Student: An aspartate, the first of an adjacent pair on a helix, catches my eye at this site on a Bacillota type II toxin-antitoxin system RelE/ParE family toxin.

The target is: MCYEVIPTDKFISDLKFYINKRKYKHIDDDVDIVVEQLEKGVLVGDTINDIKLPNGEDAFKARAKNTDTRVGQSNGYRIIYYVIQNEKTIFLLTVYYKKDDNRIPSKNEIIEIINEFYS

The starting nanobody is: QVQLQESGGGLVQAGGSLRLSCTTSGFTYRNLHDSWFRQAPGEEREFVGEIDILTDSTRYADSVKGRFTISRDNAKNTFYLQMNSLKTEDTAVYYCARSRKPAAELPLEEIGPWGQGTQVTVSS

Predicted structure:
């Protein structure tokens, strides 16, 4: 089973921020470990409860290591993604580093990112 | 899957300028480098230049440095090749392509998707 994995503009902006402002030059490879699983249809991470999505689709929070700060999945990046199963498509919505408190999105911010796809 | 479409080719006199466009139908995590290649009759497809989506770093073949510039318009899902000071040696079919890693560092078989190509002819 093969999924297309599509980063949003927000996700690309997050990657650019971490590469350019935090100098985490390995973030693209760290994220790719998760993307490889998603492409195979392995929906890693936990569902994000309390978000009502159109068509009953689910949003997920996956974990990735941060090679640049030398931490594993538990203390590394979080990847918020959204699955449209009937189109075999996954949208990467945002990525943040757990230890970078000012960059952690609120639930409302996640909902806003998702709603931009339905507007 | 992802489709690429070139436009803007044509006939131009030596010393002139031309801008090629590459419009994409989609974007995946496998599309981090936008590149241009060209192929003259009887020749292998050769690298012209590329831009890294994440860093905005550019790289050009020596034969076009200072004359060609790659740029992107994220809002239009389009990237461009501005060709100035054109020479008859620039006559070729120009292809846009995408790759996960820098195109200059990959063998041709690892590059893609590709556009269909647009002809550029530089007359003396």
């Amino acid at each position: 089973m093969c999924y297309e994995v599509i980063p949003t503009d927000k996700f690309i902006s997050d990657l650019k921020f971490y590469i350019n402002k935090r100098k985490y030059k390995h973030i693209d490879d760290d994220v790719d470990i998760v993307v490889e699983q998603l492409e195979k249809g392995v929906l890693v991470g936990d569902t994000i409860n309390d978000i009502k999505l159109p068509n009953g689709e689910d949003a997920f929070k996956a974990r990735a290591k941060n090679t640049d700060t030398r931490v594993g999945q538990s203390n590394g990046y979080r990847i918020i993604y959204y699955v449209i199963q009937n189109e075999k498509t996954i949208f990467l919505l945002t990525v943040y580093y757990k230890k970078d408190d000012n960059r952690i999105p609120s639930k409302n911010e996640i909902i806003e990112i998702i709603n931009e796809f339905y507007s | 899957q992802v489709q690429l479409q070139e436009s803007g080719g044509g006939l131009v006199q030596a010393g002139g300028s031309l801008r090629l466009s590459c419009t994409t139908s989609g974007f995946t995590y496998r599309n981090l480098h936008d590149s241009w290649f060209r192929q003259a009759p009887g020749e292998e497809r050769e690298f012209v230049g590329e831009i890294d989506i994440l860093t905005d770093s550019t790289r050009y073949a020596d034969s076009v440095k200072g004359r060609f510039t790659i740029s992107r318009d994220n809002a239009k899902n389009t990237f461009y090749l501005q060709m100035n000071s054109l020479k008859t040696e620039d006559t070729a079919v120009y292809y846009c392509a995408r790759s996960r890693k820098p195109a200059a560092e990959l063998p041709l078989e690892e590059i893609g998707p590709w556009g269909q190509g647009t002809q550029v002819t530089v007359s003396s």

How do they meet?

Tutor: That aspartate is target D28, numbering sequentially along each chain rather than by an antibody scheme. In the binder's CDR3, R100 forms salt bridges with target D28, D29 and D32, and K101 with target D29. In CDR1, F27 and Y29 lie against largely nonpolar surface, while R30 pairs with target D32 and E39. CDR2 rests L54 on a helix. All structures and outcomes here are computed, and none is confirmed by experiment.

Student: What happens with F27->L, T28->Y and R30->K in the binder?

Tutor: Together they are predicted to be harmless but bring no gain, so the start is kept. Leucine still covers target P7 and I12, and tyrosine settles against target E4 and I6. Lysine loses the arginine's salt bridges, so gains and losses may cancel.

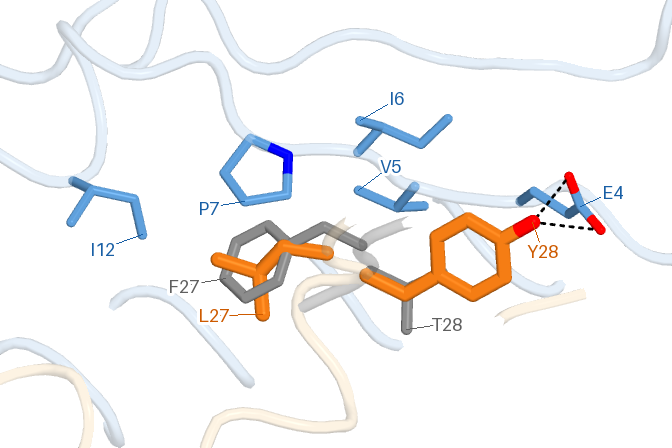
T28->Y and F27->L beside target E4, I6, P7 and I12, with old side chains gray, new ones orange and target residues blue. Only one of the repeated predictions is pictured each time, with dashes for its possible hydrogen bonds; the text follows the consensus of the predictions, so the two can differ.

Student: And F27->I with L54->N?

Tutor: That variant ranks far lower. It has no reliable pose, so its contacts are unknown. Binder L54 ordinarily meets target I12, L15 and I19, a greasy patch that probably suits asparagine poorly, but either substitution could be responsible.

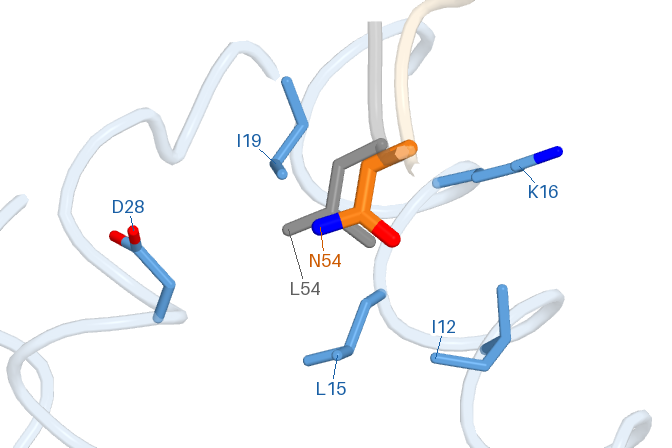
L54->N, overlaid on the earlier pose, near target I12, L15 and I19.

Student: What about R30->N, I53->D and K101->Y?

Tutor: Predicted binding is much weaker, and the binder cannot be placed with confidence. Two positive side chains that pair with target D29, D32 and E39 disappear, and a negative one arrives. That plausibly suits an acidic site badly.

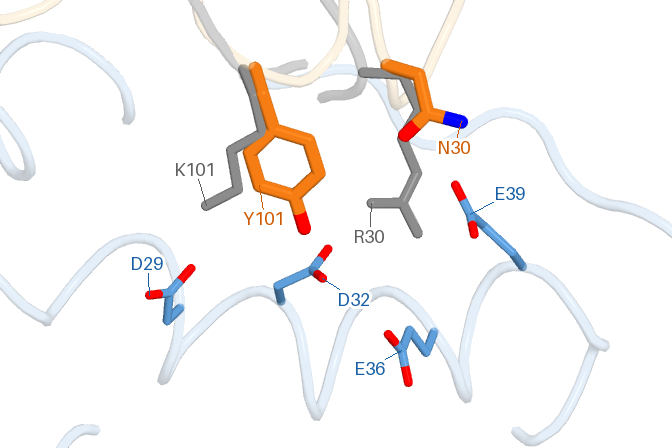
R30->N and K101->Y, overlaid on the earlier pose, near target D29, D32 and E39.

Student: How do Y29->F, D52->F and A104->S fare?

Tutor: Predicted affinity increases, making this the best design so far. Binder F29 keeps the backbone hydrogen bond with target V5 but loses tyrosine's bond to the target D28 backbone. Binder F52 now grazes target I19 and D28, while S104 makes no lasting contact. Nearby, binder T55 replaces L54 against target I19, and L54 gains a backbone hydrogen bond to target N20. Removing an acid near an acidic surface may help, though no substitution is isolated.

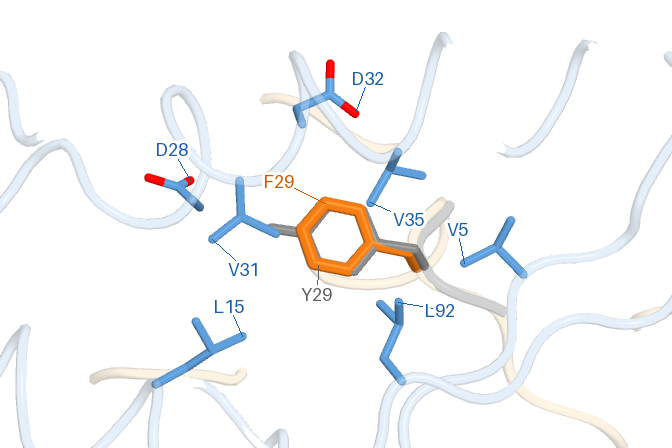
Y29->F among target V5, D28, V31, D32 and V35.

Student: On that new background, what do R30->E and L54->I do?

Tutor: The ranking hardly moves, and neither is kept. Glutamate puts a like charge beside target E39, where arginine has a salt bridge. However, binder R100 picks up target E39 and binder K101 reaches target D32, which may compensate. Isoleucine lies against target I12, L15 and K16, without the bond to N20.

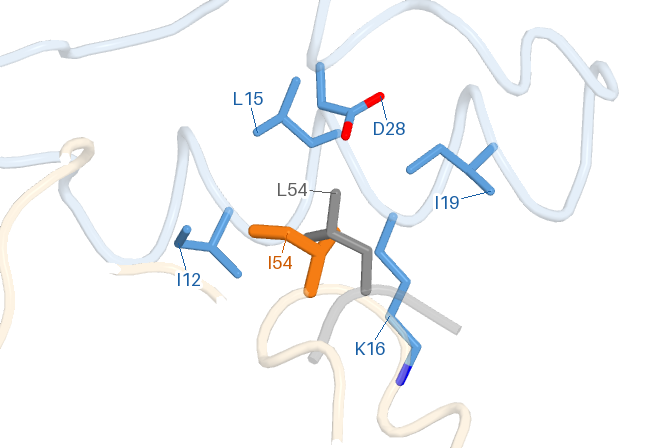
L54->I beside target I12, L15 and K16.

Student: Suppose the substitutions are F27->I, R30->H and R100->Y.

Tutor: They are expected to hurt badly. Isoleucine keeps target P7 but loses I12, and histidine offers target D32 and E39 hydrogen bonds in place of salt bridges. Tyrosine finds no stable partner, whereas binder R100 pairs with target D32. Lost charge pairing is a likely contributor.

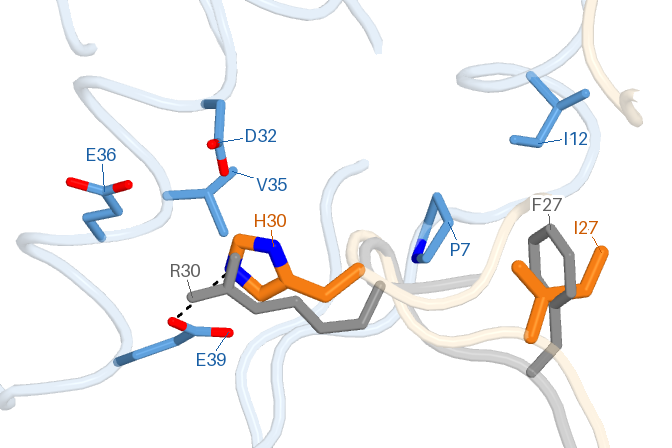
R30->H and F27->I with target P7, I12, D32 and E39.

Student: What of L106->Q and L108->P?

Tutor: The pair is predicted to be helpful and joins the best design so far. Neither position steadily touches the target, before or after. Yet binder R100 now lies against target D28, forming a salt bridge and a hydrogen bond to its backbone. An altered CDR3 shape may position the arginine better.

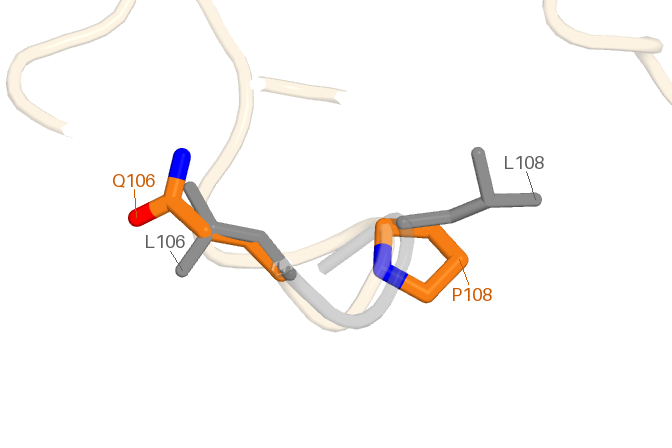
L106->Q and L108->P, with no target residue close enough to draw.

Student: And T28->R, I53->W and R100->K?

Tutor: Predicted affinity decreases sharply, leaving no trustworthy pose. In the best design so far, binder T28 touches target E4, I53 skims target K16, and R100 engages target D28, D29 and D32. Added bulk or the lost arginine could matter, but their effects cannot be separated.

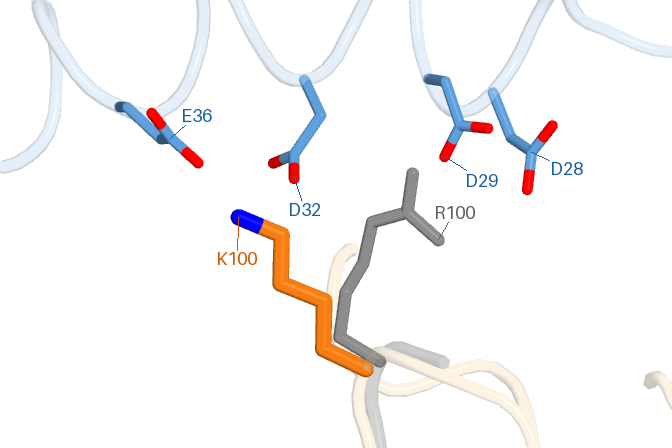
R100->K, overlaid on the earlier pose, near target D28, D29 and D32.

Student: How about R30->N with R100->K?

Tutor: This ranks lower. Asparagine turns the salt bridge with target E39 into a hydrogen bond. Lysine pairs with target D32 and E36 but lets go of D28 and D29. Arginine's broad, flat tip probably spans the aspartates better, although either substitution may cause the decline.

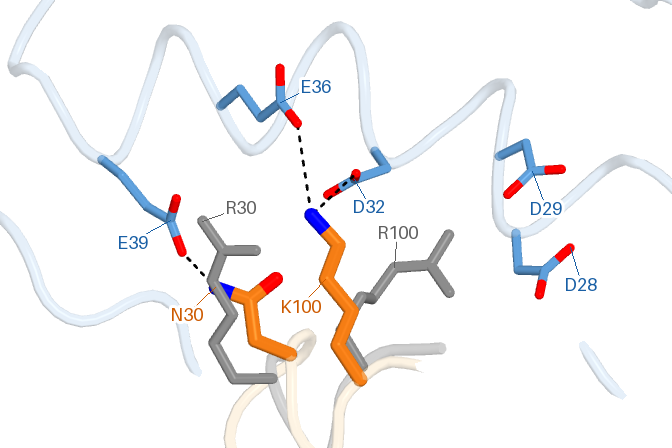
R100->K and R30->N with target D28, D29, D32, E36 and E39.

Student: What does L54->I do alone?

Tutor: Predicted binding is weaker. Isoleucine retains target L15 and adds K16, but the backbone hydrogen bond to target N20 disappears, and binder R100 stops resting on target D28. Branching next to the backbone may fit this loop less well.

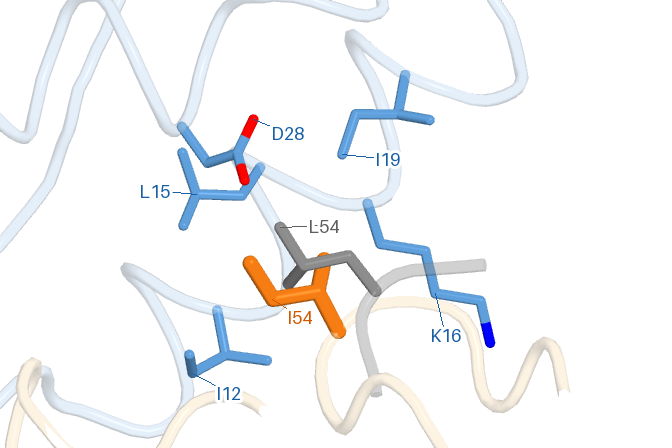
L54->I near target L15, K16 and I19.

Student: And F52->K together with L54->H?

Tutor: They are predicted to be very harmful. Lysine trades phenylalanine's contact with target I19 for a salt bridge with D29, and histidine meets target I19 instead of L15 and N20. The pose shifts, and binder F29 loses its backbone bond with target V5. A new salt bridge apparently cannot repay that disruption.

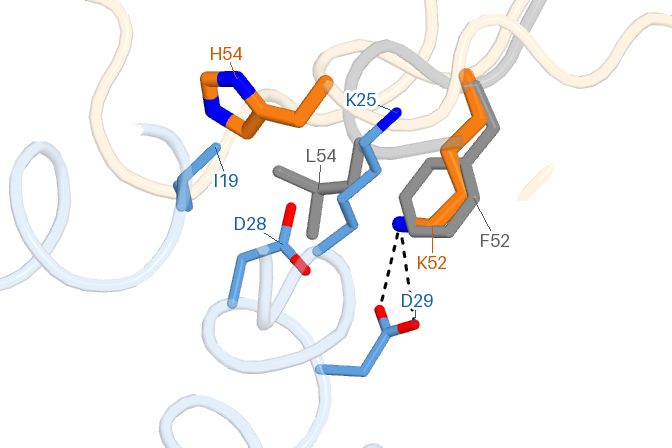
L54->H and F52->K near target I19, D28 and D29, with the old binder overlaid on the new pose.

Student: What follows from I53->V?

Tutor: The variant ranks far lower. Both side chains merely brush target K16, so local contacts don't explain it. Binder R100 loses its packing against target D28 and its hydrogen bond to that backbone, suggesting an indirect effect.

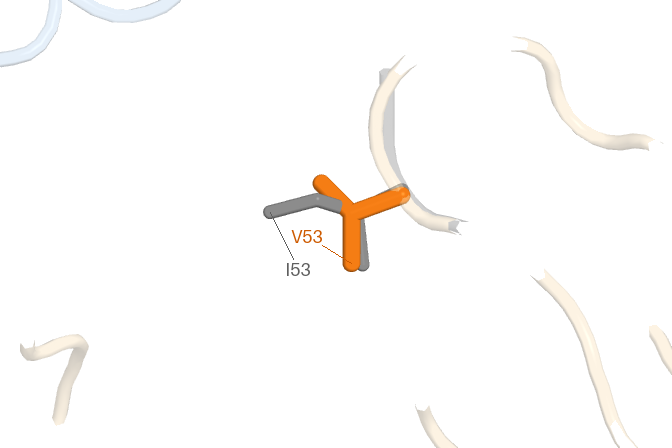
I53->V, with no target residue near enough to show.

Student: What about F29->Y?

Tutor: Predicted binding is stronger, and this becomes the best design so far. The restored tyrosine keeps the backbone bond with target V5 and the packing against V31, D32 and V35. It adds target L92 and again hydrogen bonds to the target D28 backbone, presumably through its hydroxyl. The earlier group containing Y29->F may therefore have improved despite that substitution.

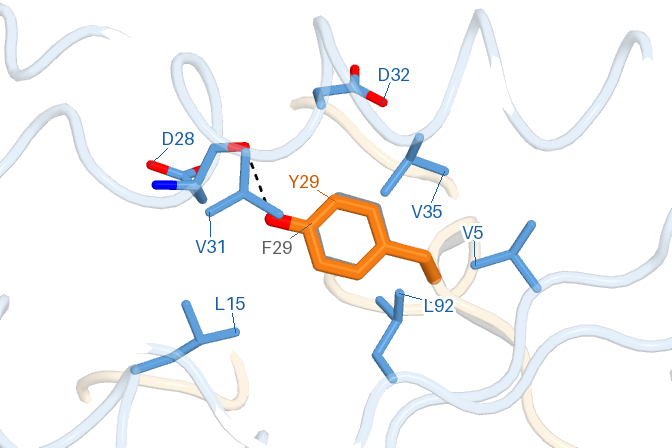
F29->Y among target V5, D28, V31, V35 and L92.

Student: From there, how do Y29->N, L32->K and T55->D turn out?

Tutor: Predicted affinity decreases greatly, with no dependable pose. The variant removes the tyrosine ring, puts a charge where binder L32 grazes target D28, and puts another where binder T55 meets target I19. Lost nonpolar packing is a reasonable guess.

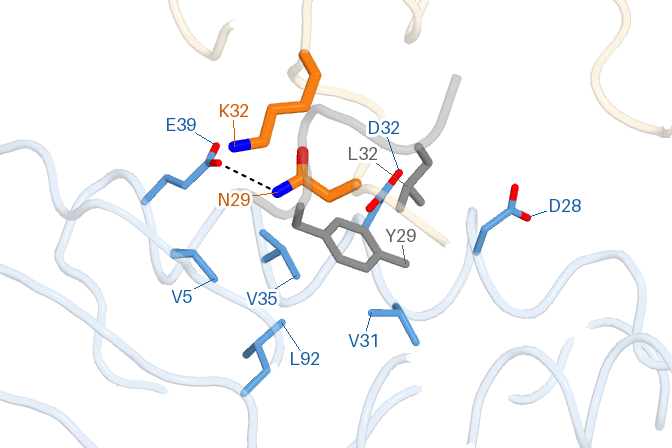
Y29->N and L32->K near target V5, D28, V31 and V35.

Student: And R100->E?

Tutor: It is expected to hurt a great deal. Arginine bridges target D28, D29 and D32, whereas glutamate holds no lasting contact, probably because those acids repel it. Binder F52 and T55 also come away from target I19.

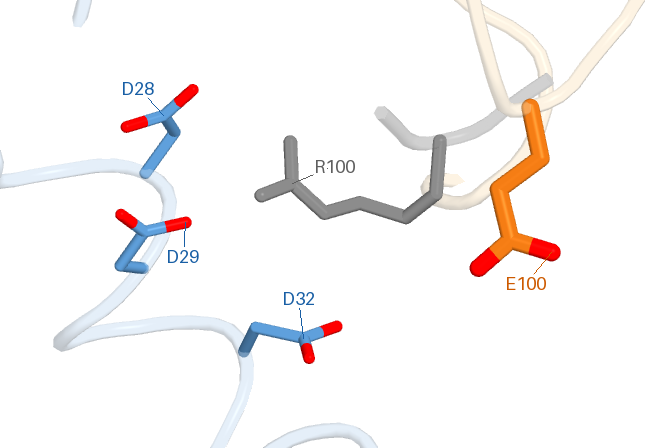
R100->E beside target D28, D29 and D32.

Student: What happens with R100->G and K101->H?

Tutor: That pair ranks much lower. Neither new residue engages the target, and CDR2 loses its bond to target N20. Binder K101 only skims target D29 beforehand, so the arginine's missing salt bridges seem the likelier cause.

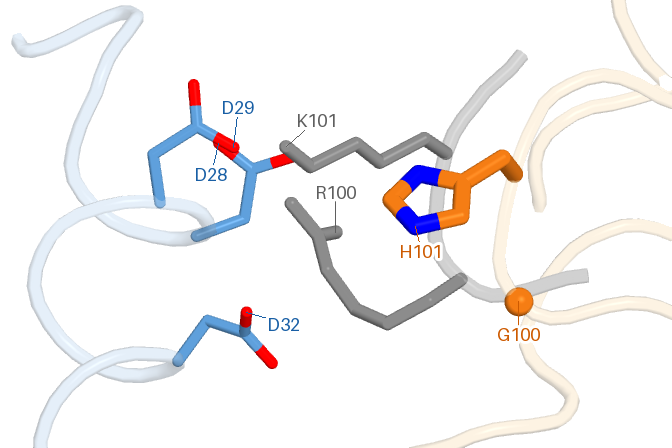
R100->G and K101->H beside target D28, D29 and D32.

Student: And R30->N by itself?

Tutor: Predicted binding is far weaker. The salt bridge with target E39 fades to a glancing touch. Binder R100 gains target E39 while losing D28, and binder F27 leaves target I12. Since glutamate and lysine are tolerated here in earlier combinations, charge alone cannot explain this. Side-chain length or the wider rearrangement may matter.

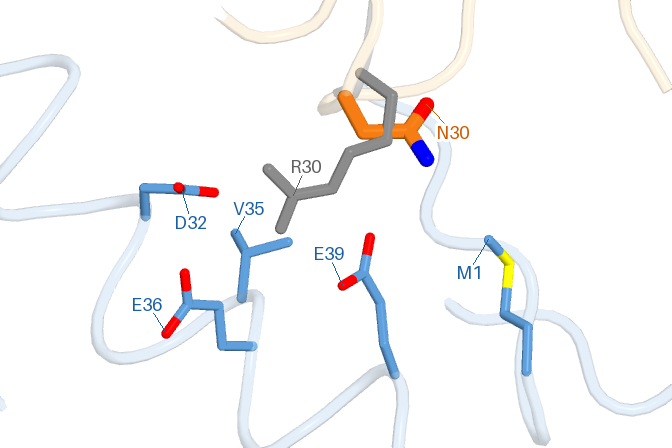
R30->N near target D32, V35, E36 and E39.

Student: Which design is best overall?

Tutor: The one carrying D52->F, A104->S, L106->Q and L108->P, with binder Y29 restored. It ranks far higher than the start, and its interface is predicted with confidence.

Its sequence is: QVQLQESGGGLVQAGGSLRLSCTTSGFTYRNLHDSWFRQAPGEEREFVGEIFILTDSTRYADSVKGRFTISRDNAKNTFYLQMNSLKTEDTAVYYCARSRKPASEQPPEEIGPWGQGTQVTVSS

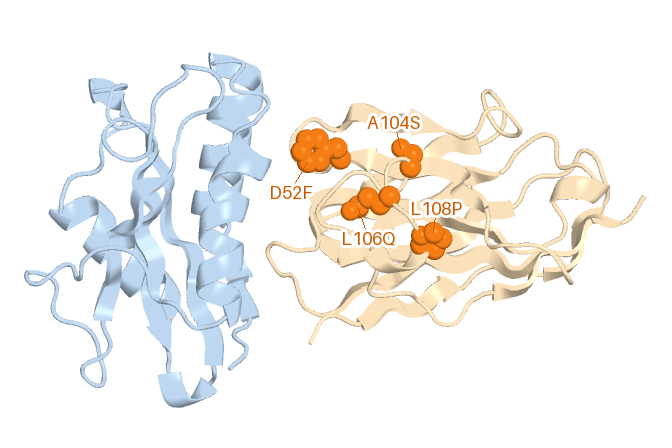
The whole final complex, with the target pale blue, the binder pale orange and side chains that differ from the start as orange spheres.

Student: So what does this target want from a binder?

Tutor: The predictions favor arginine at binder position 100, spanning target D28, D29 and D32, and tyrosine at 29, combining ring packing with a hydrogen bond to the target D28 backbone. Around these, they favor keeping binder F27 on target P7 and I12, and binder R30 beside target E39.

In CDR2, the favored side chains are uncharged: L54 against target I12 and L15, F52 and T55 against target I19, and I53 despite its scant contact. Binder Q106 and P108 are favored as a pair, away from the interface.

The predictions argue against replacing binder R100, putting asparagine at 30, or swapping the packing residues of CDR1 and CDR2 for strongly polar ones. Even conservative changes at binder positions 53 and 54 are expected to hurt when made alone.